# Mutating a nanobody against a GIY-YIG nuclease family protein

The target is a GIY-YIG nuclease family protein from a Spirochaetaceae bacterium, possibly just one domain of it.

Target sequence: MNGPADWWVYVIACDDRLYTGITTDVERRLRQHRSGGVAAARFTRGADRIELRYSAAVGTRSLALRAEHRIKRLPRSAKLALIASAPDADQLLQQLLLTPTAS

Starting nanobody: QVKLQESGGGLVQPGESLTLSCAVSVRISDSFAVGWYRQAPGKQREMVASIINEGLTYYLDSVKGRFTVSRDNTKNTVKLQMNSLKPEDTAIYYCNARDYDGDTYYEYWGQGTQVTVSS

This is the structural model for those sequences.
């Protein structure tokens, strides 16, 4: 990673549940989730298994927040299909009807 | 064992349309990610379009606005409508399906169907 960190949207499996989040450092965020402490999200604390299923560097924090919101609203089957398709960042944004803004 | 069978290819003139169909041997559920790829001679296979949900589609920039992917879960088929065909669209077109059941990833390919747009 060179220069300022991009914002990522990611999906992890918490046992049999799917959690969507954003971060500038996926590996660090995953360690936080696995720790189970105060740095972990409320949703992921207490899970026995936490595994990364998908991530994409989408750019700005605003874009990552919008991508996160739209992924969270997908039914489980669509989240599974999204993971299966493994889109790169540009493909994901097109699928979610998001475009990077010039602002 | 999932099988994919493409049909609808052929030889056409520039500006004409074709509809490709992909028959899937099992029920297509909302957890399937289905896509169309193409490969021209001497080139790498490239994704042309994909569909995971009616509102979640992807199109290659050079085909956007001309091609439309859709699926019919009642007939277990995925279609690629190709309008305003150009010689540059000449390729073997493959149907691809991916399924992730929460644990295991599966990927399936069809045999391909030739599309030739005369130059």
């Amino acid at each position: 990673m060179n220069g300022p960190a991009d914002w990522w949207v990611y999906v992890i499996a918490c046992d049999d549940r799917l959690y969507t989040g954003i971060t500038t450092d996926v590996e660090r965020r995953l360690r936080q989730h696995r720790s189970g402490g105060v740095a972990a999200a409320r949703f992921t604390r207490g899970a026995d298994r936490i595994e990364l299923r998908y991530s994409a560097a989408v750019g700005t924090r605003s874009l990552a927040l919008r991508a996160e919101h739209r992924i969270k609203r997908l039914p489980r089957s669509a989240k599974l299909a999204l993971i299966a398709s493994a889109p790169d960042a540009d493909q994901l944004l097109q699928q979610l009807l998001l475009t990077p803004t010039a602002s | 064992q999932v099988k994919l069978q493409e049909s609808g290819g052929g030889l056409v003139q520039p500006g004409e349309s074709l509809t490709l169909s992909c028959a899937v041997s099992v029920r297509i559920s909302d957890s399937f990610a289905v896509g169309w790829y193409r490969q021209a001679p001497g080139k790498q296979r490239e994704m042309v379009a994909s569909i995971i949900n009616e509102g979640l589609t992807y199109y290659l920039d050079s085909v956007k606005g001309r091609f439309t992917v859709s699926r019919d879960n009642t007939k277990n088929t995925v279609k690629l409508q190709m309008n305003s065909l150009k010689p540059e669209d000449t390729a073997i077109y493959y149907c691809n399906a991916r399924d992730y059941d929460g644990d295991t990833y599966y990927e399936y390919w069809g045999q391909g169907t030739q599309v030739t747009v005369s130059s």

Nothing here is measured: structures and binding effects alike are computational predictions. Numbering is sequential along each chain, so it differs from standard antibody schemes.

The nanobody sits mainly on the target's C-terminal helices. In CDR1, S31 rests on target S77 and L80, and A33 on S85. In CDR2, I52 covers target A81 and L82, L56 meets L74 and Q95, and Y58 lies against Q91 and Q94, while the Y59 backbone hydrogen-bonds to Q94. In CDR3, R98, Y100 and Y105 gather around target A84, with hydrogen bonds from R98 to the target's S85 backbone and from Y100 to its R53.

Mutations always refer to the binder.

## 1. Y58E/Y100F

The predicted interaction between the target and the Y58E/Y100F variant suffers badly. No reliable pose emerges. Y58E swaps the ring against target Q91 and Q94 for a charge, and Y100F removes the hydroxyl available to bond with target R53. Either could matter.

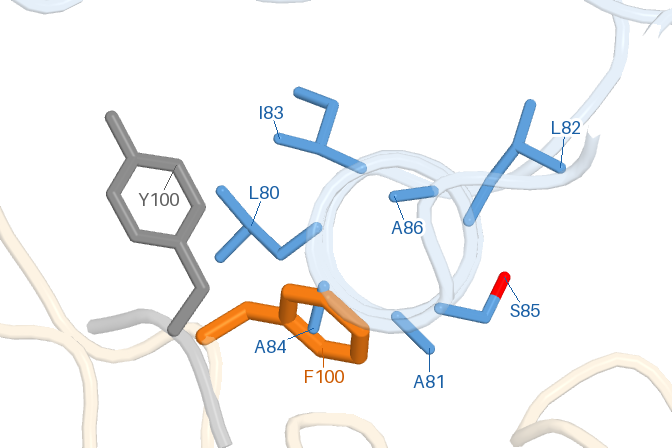
Y100F overlaid on the earlier pose near target L80, I83 and A84, with the old side chain gray, the new one orange and target residues blue. In every panel, a dashed line is a polar contact in that particular model; some don't hold up in repeat predictions, and the text doesn't count them.

## 2. D99F/D103G

Checked in silico, D99F/D103G looks like an upgrade and becomes the running best. In CDR3, F99 only brushes target A84, as the aspartate did, while G103 now grazes target R53. That hardly explains the gain, though shedding negative charge beside a largely nonpolar patch may help.

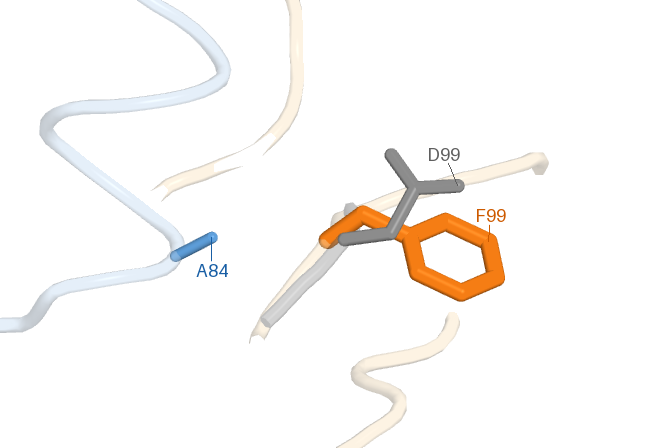
D99F beside target A84.

## 3. S31F/A33L

With S31F/A33L, what follows for predicted binding is severe impairment. Binder S31 skims target S77, L80 and A81, and A33 sits against S85. The larger replacements yield no dependable pose, perhaps because CDR1 has little room against this helix.

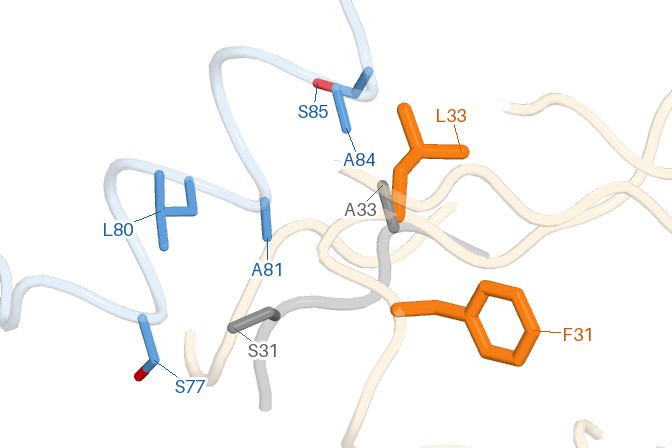
S31F and A33L overlaid on the earlier pose near target S77, L80, A81 and S85.

## 4. D30P/R98F

Predicted affinity after D30P/R98F stands far below that of the running best. The model cannot place this binder with confidence. Phenylalanine cannot reproduce R98's hydrogen bond to the target's S85 backbone, and proline may constrain CDR1 where D30 skirts target S77, A78 and A81.

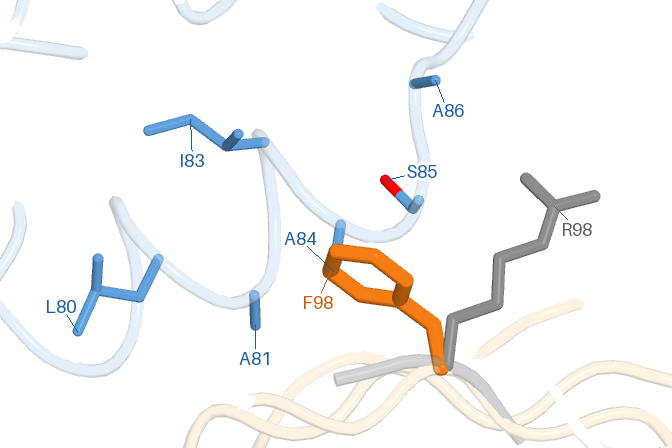
R98F overlaid on the earlier pose near target A84 and S85.

## 5. F32Y/G55D

The F32Y/G55D variant is predicted to bind much less tightly than the running best. It docks differently. Binder F32 only grazes target A81, whereas Y32 lies on L74 and hydrogen-bonds to the Q95 backbone. Position 55, previously without a steady contact, forms a salt bridge with target R73. These attractive contacts apparently do not make up for leaving the original pose.

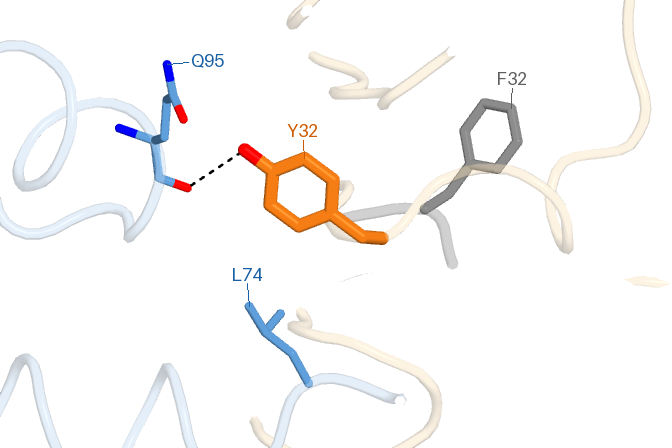
F32Y near target L74 and Q95, with the old binder overlaid on the new pose.

## 6. F32I/R98L

With F32I/R98L in place, the binder is expected to hold the target far more loosely. Its pose is unresolved. Leucine keeps some of R98's hydrocarbon but cannot bond to the target's S85 backbone. F32 has little target contact, so losing its ring might instead disturb the shape of CDR1.

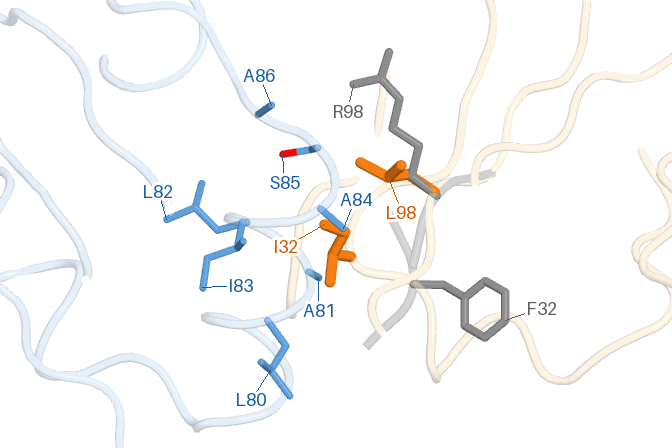
F32I and R98L overlaid on the earlier pose near target A81, A84 and S85.

## 7. F32G/N53E

The modelled interaction suffers heavily in the F32G/N53E variant. Binder F32 and N53 only brush target A81 and A78, respectively, yet no trustworthy pose remains. Glycine may loosen CDR1, or glutamate may be unwelcome beside the helix.

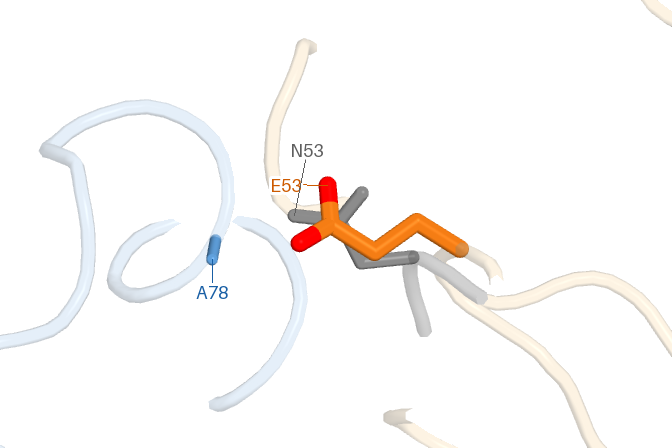
N53E overlaid on the earlier pose near target A78.

## 8. Y58H/R98H

In silico, Y58H/R98H looks like a major downgrade. There is no convincing pose. Histidine offers less surface than Y58 for target Q91 and Q94, and less reach than R98 toward the target's S85 backbone, so both contacts may be compromised.

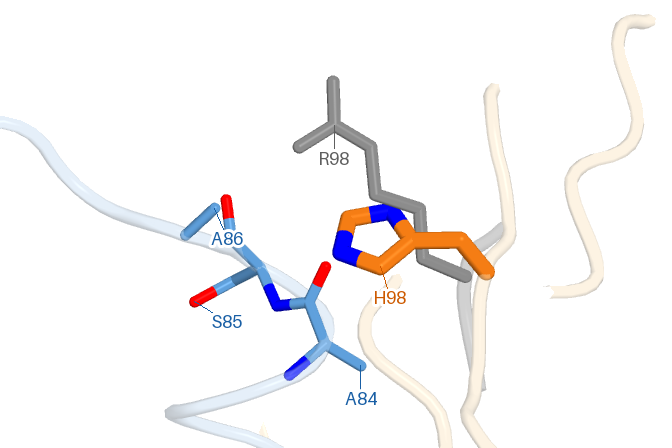
R98H overlaid on the earlier pose near target A84 and S85.

## 9. A33G/T57S

The predicted consequence of A33G/T57S is impaired binding. Each mutation removes a methyl group. Binder A33 packs against target S85, but G33 merely skims A81 and S85. S57 brushes target Q94 and Q95 just as threonine does, so the lost packing at 33 is the likelier cause.

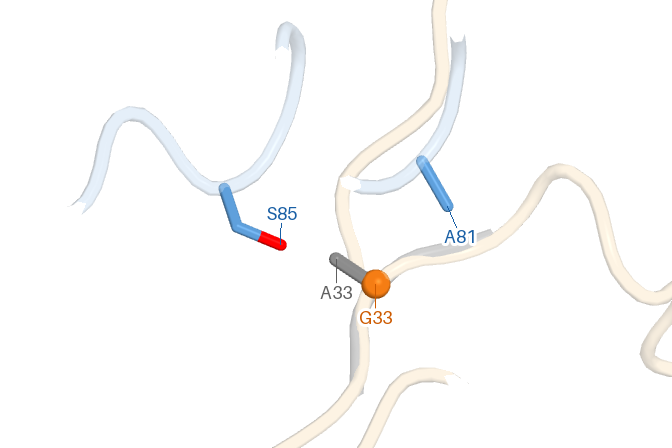
A33G beside target A81 and S85.

## 10. V34M/G55R

Computed affinity after V34M/G55R stands above that of the running best, and this variant takes over. Position 34 has no steady target contact before or after, and R55 gains only a light touch on target Q95. Elsewhere, binder S31 settles onto target S77, A33 onto A81 and I52 onto A78, while Y100 stops packing against target R53. The benefit may come indirectly, from reseating the loops.

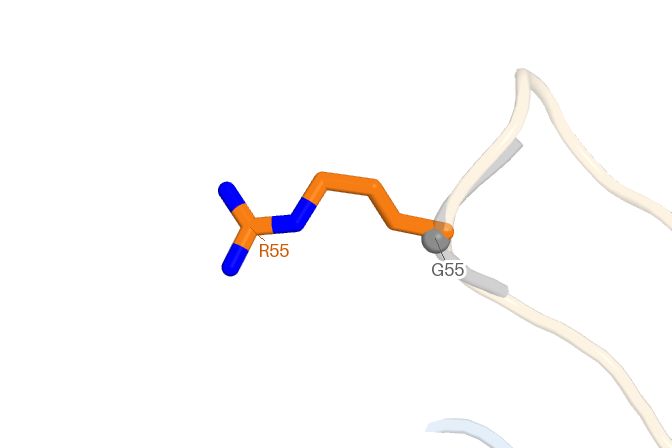
G55R, with no target residue close enough to be drawn.

## 11. D30L/Y59V

The D30L/Y59V variant is expected to bind much less tightly than the running best. It finds no credible pose. Binder D30 is peripheral, and Y59 bonds to target Q94 through its backbone, which valine retains. The contacts offer no clear explanation, although the tyrosine may help position that backbone.

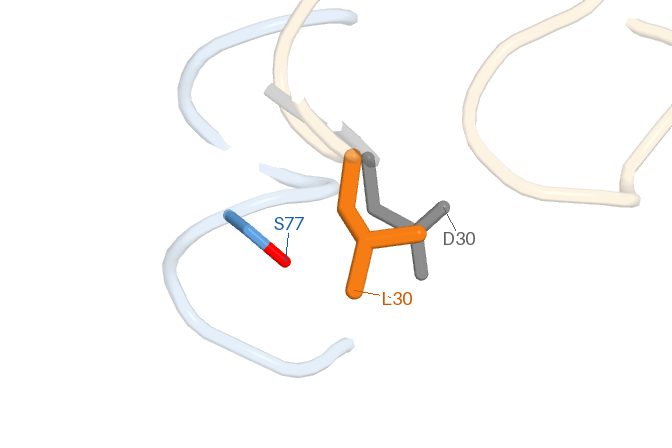
D30L overlaid on the earlier pose near target S77.

## 12. D30E/Y100S

Carrying D30E/Y100S, the binder is predicted to grip the target more loosely. E30 keeps the faint contacts with target S77, A78 and A81. S100 hydrogen-bonds to target R53 and still meets A84, but gives up I83. Binder Y105 picks up target I83 and the R53 backbone, while binder S50 loses a hydrogen bond to target Q95. The new polar contacts seem insufficient compensation.

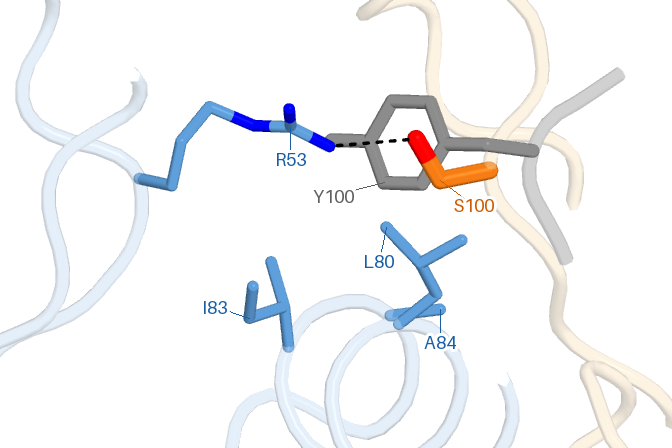
Y100S among target R53, L80, I83 and A84.

## 13. I52E/R98K

The computed interaction with the I52E/R98K variant suffers greatly. No pose is well supported. I52E puts a charge where isoleucine covers nonpolar target A78, A81 and L82, which is probably costly. Lysine preserves R98's charge but may miss its hydrogen-bond geometry at target S85.

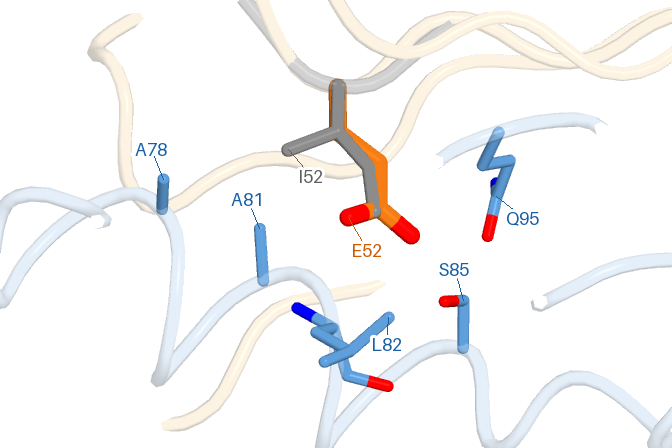
I52E overlaid on the earlier pose near target A78, A81 and L82.

## 14. D30F/L56S

Modelling makes D30F/L56S look like a steep downgrade. The binder's placement becomes uncertain. Serine is probably too small and polar to replace L56 against target L74 and Q95, while F30 adds bulk at the rim near target S77.

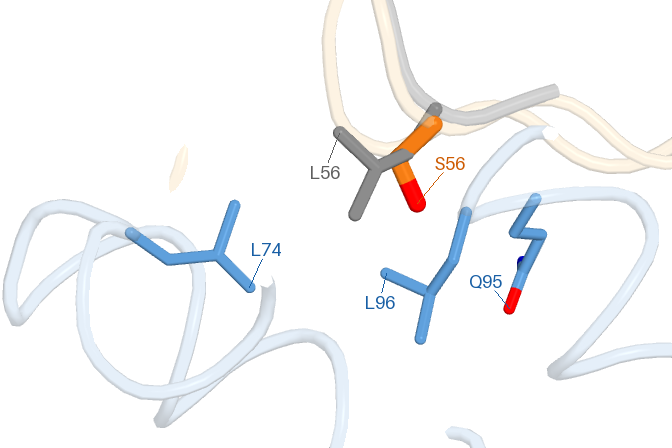
L56S overlaid on the earlier pose near target L74, Q95 and L96.

## 15. L56F/Y100F

For L56F/Y100F, the prediction is impaired binding. F100 keeps tyrosine's packing on target I83 and A84. F56 retains target L74 but loses Q95, which binder Y58 picks up, hinting that leucine fits better. Since Y100F is compatible with a pose here, Y58E looks the more suspect mutation in variant 1, though the backgrounds differ.

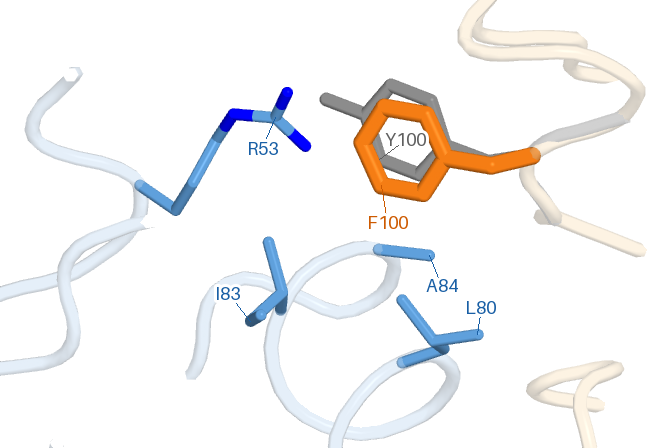
Y100F among target R53, L80, I83 and A84.

## 16. S31K/Y100T

Expected affinity after S31K/Y100T falls far below that of the running best. No reliable pose survives. Lysine may crowd the spot where S31 meets target S77, and threonine lacks Y100's broad face for target I83 and A84. The small S100 still allows docking in variant 12, which casts some suspicion on S31K.

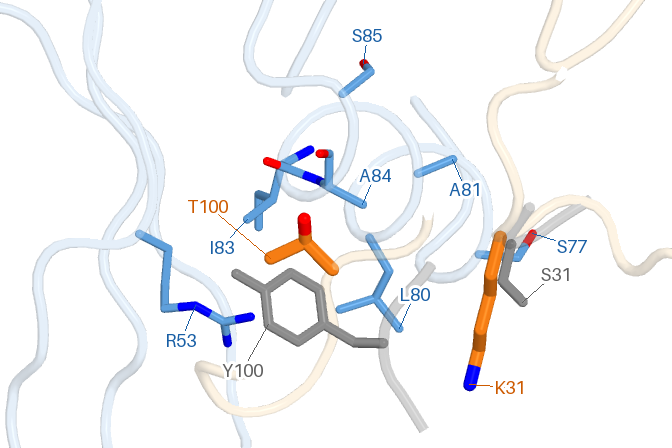
S31K and Y100T overlaid on the earlier pose near target S77, I83 and A84.

## 17. T57R/F99H

The T57R/F99H variant is predicted to bind less tightly than the running best. R57 still just grazes target Q94 and Q95, and H99 target A84. Binder Y58 gains packing on target Q95, but binder S50 loses its hydrogen bond there, which may contribute.

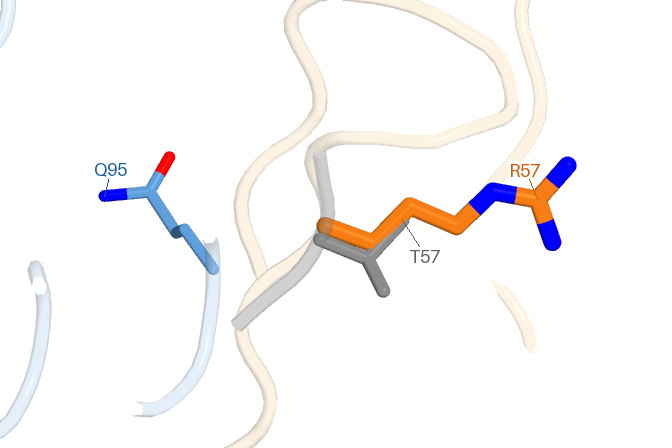
T57R beside target Q95.

## What the predictions favor

The best design is variant 10, carrying V34M/G55R/D99F/D103G. It is predicted to bind far better than the start, with a confidently modelled interface.

Final sequence: QVKLQESGGGLVQPGESLTLSCAVSVRISDSFAMGWYRQAPGKQREMVASIINERLTYYLDSVKGRFTVSRDNTKNTVKLQMNSLKPEDTAIYYCNARFYDGGTYYEYWGQGTQVTVSS

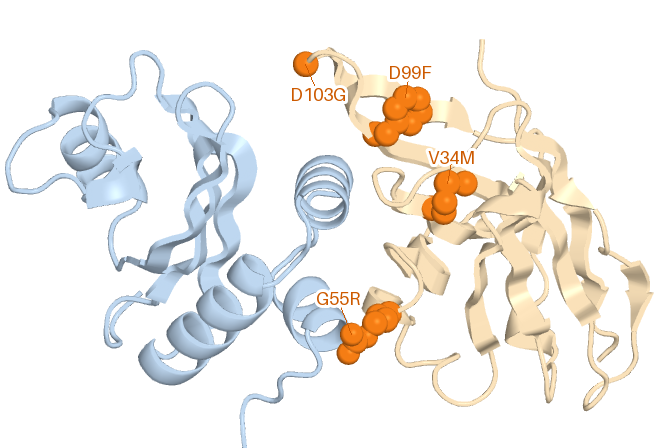
The final complex, with the target pale blue, the binder pale orange and side chains that differ from the start as orange spheres.

Both gains come from positions with little direct contact. Because all mutations come in pairs, individual preferences remain inferences.

The predictions favor small binder residues, S31 and A33, against target S77, A81 and S85, and aliphatic I52 and L56 over target A78, A81, L82 and L74. The target's Q91, Q94 and Q95 suit Y58's ring and hydrogen bonds from S50 and the Y59 backbone. Around target I83 and A84, keep aromatic Y100 and Y105, with R98 reaching the S85 backbone.

Avoid bulk at binder 31 and 33, glycine at 33, charge at 52 and 58, and small side chains at 56 and 100. Be wary, too, of replacing D30, F32 or R98, since every variant that does so is predicted to bind less well.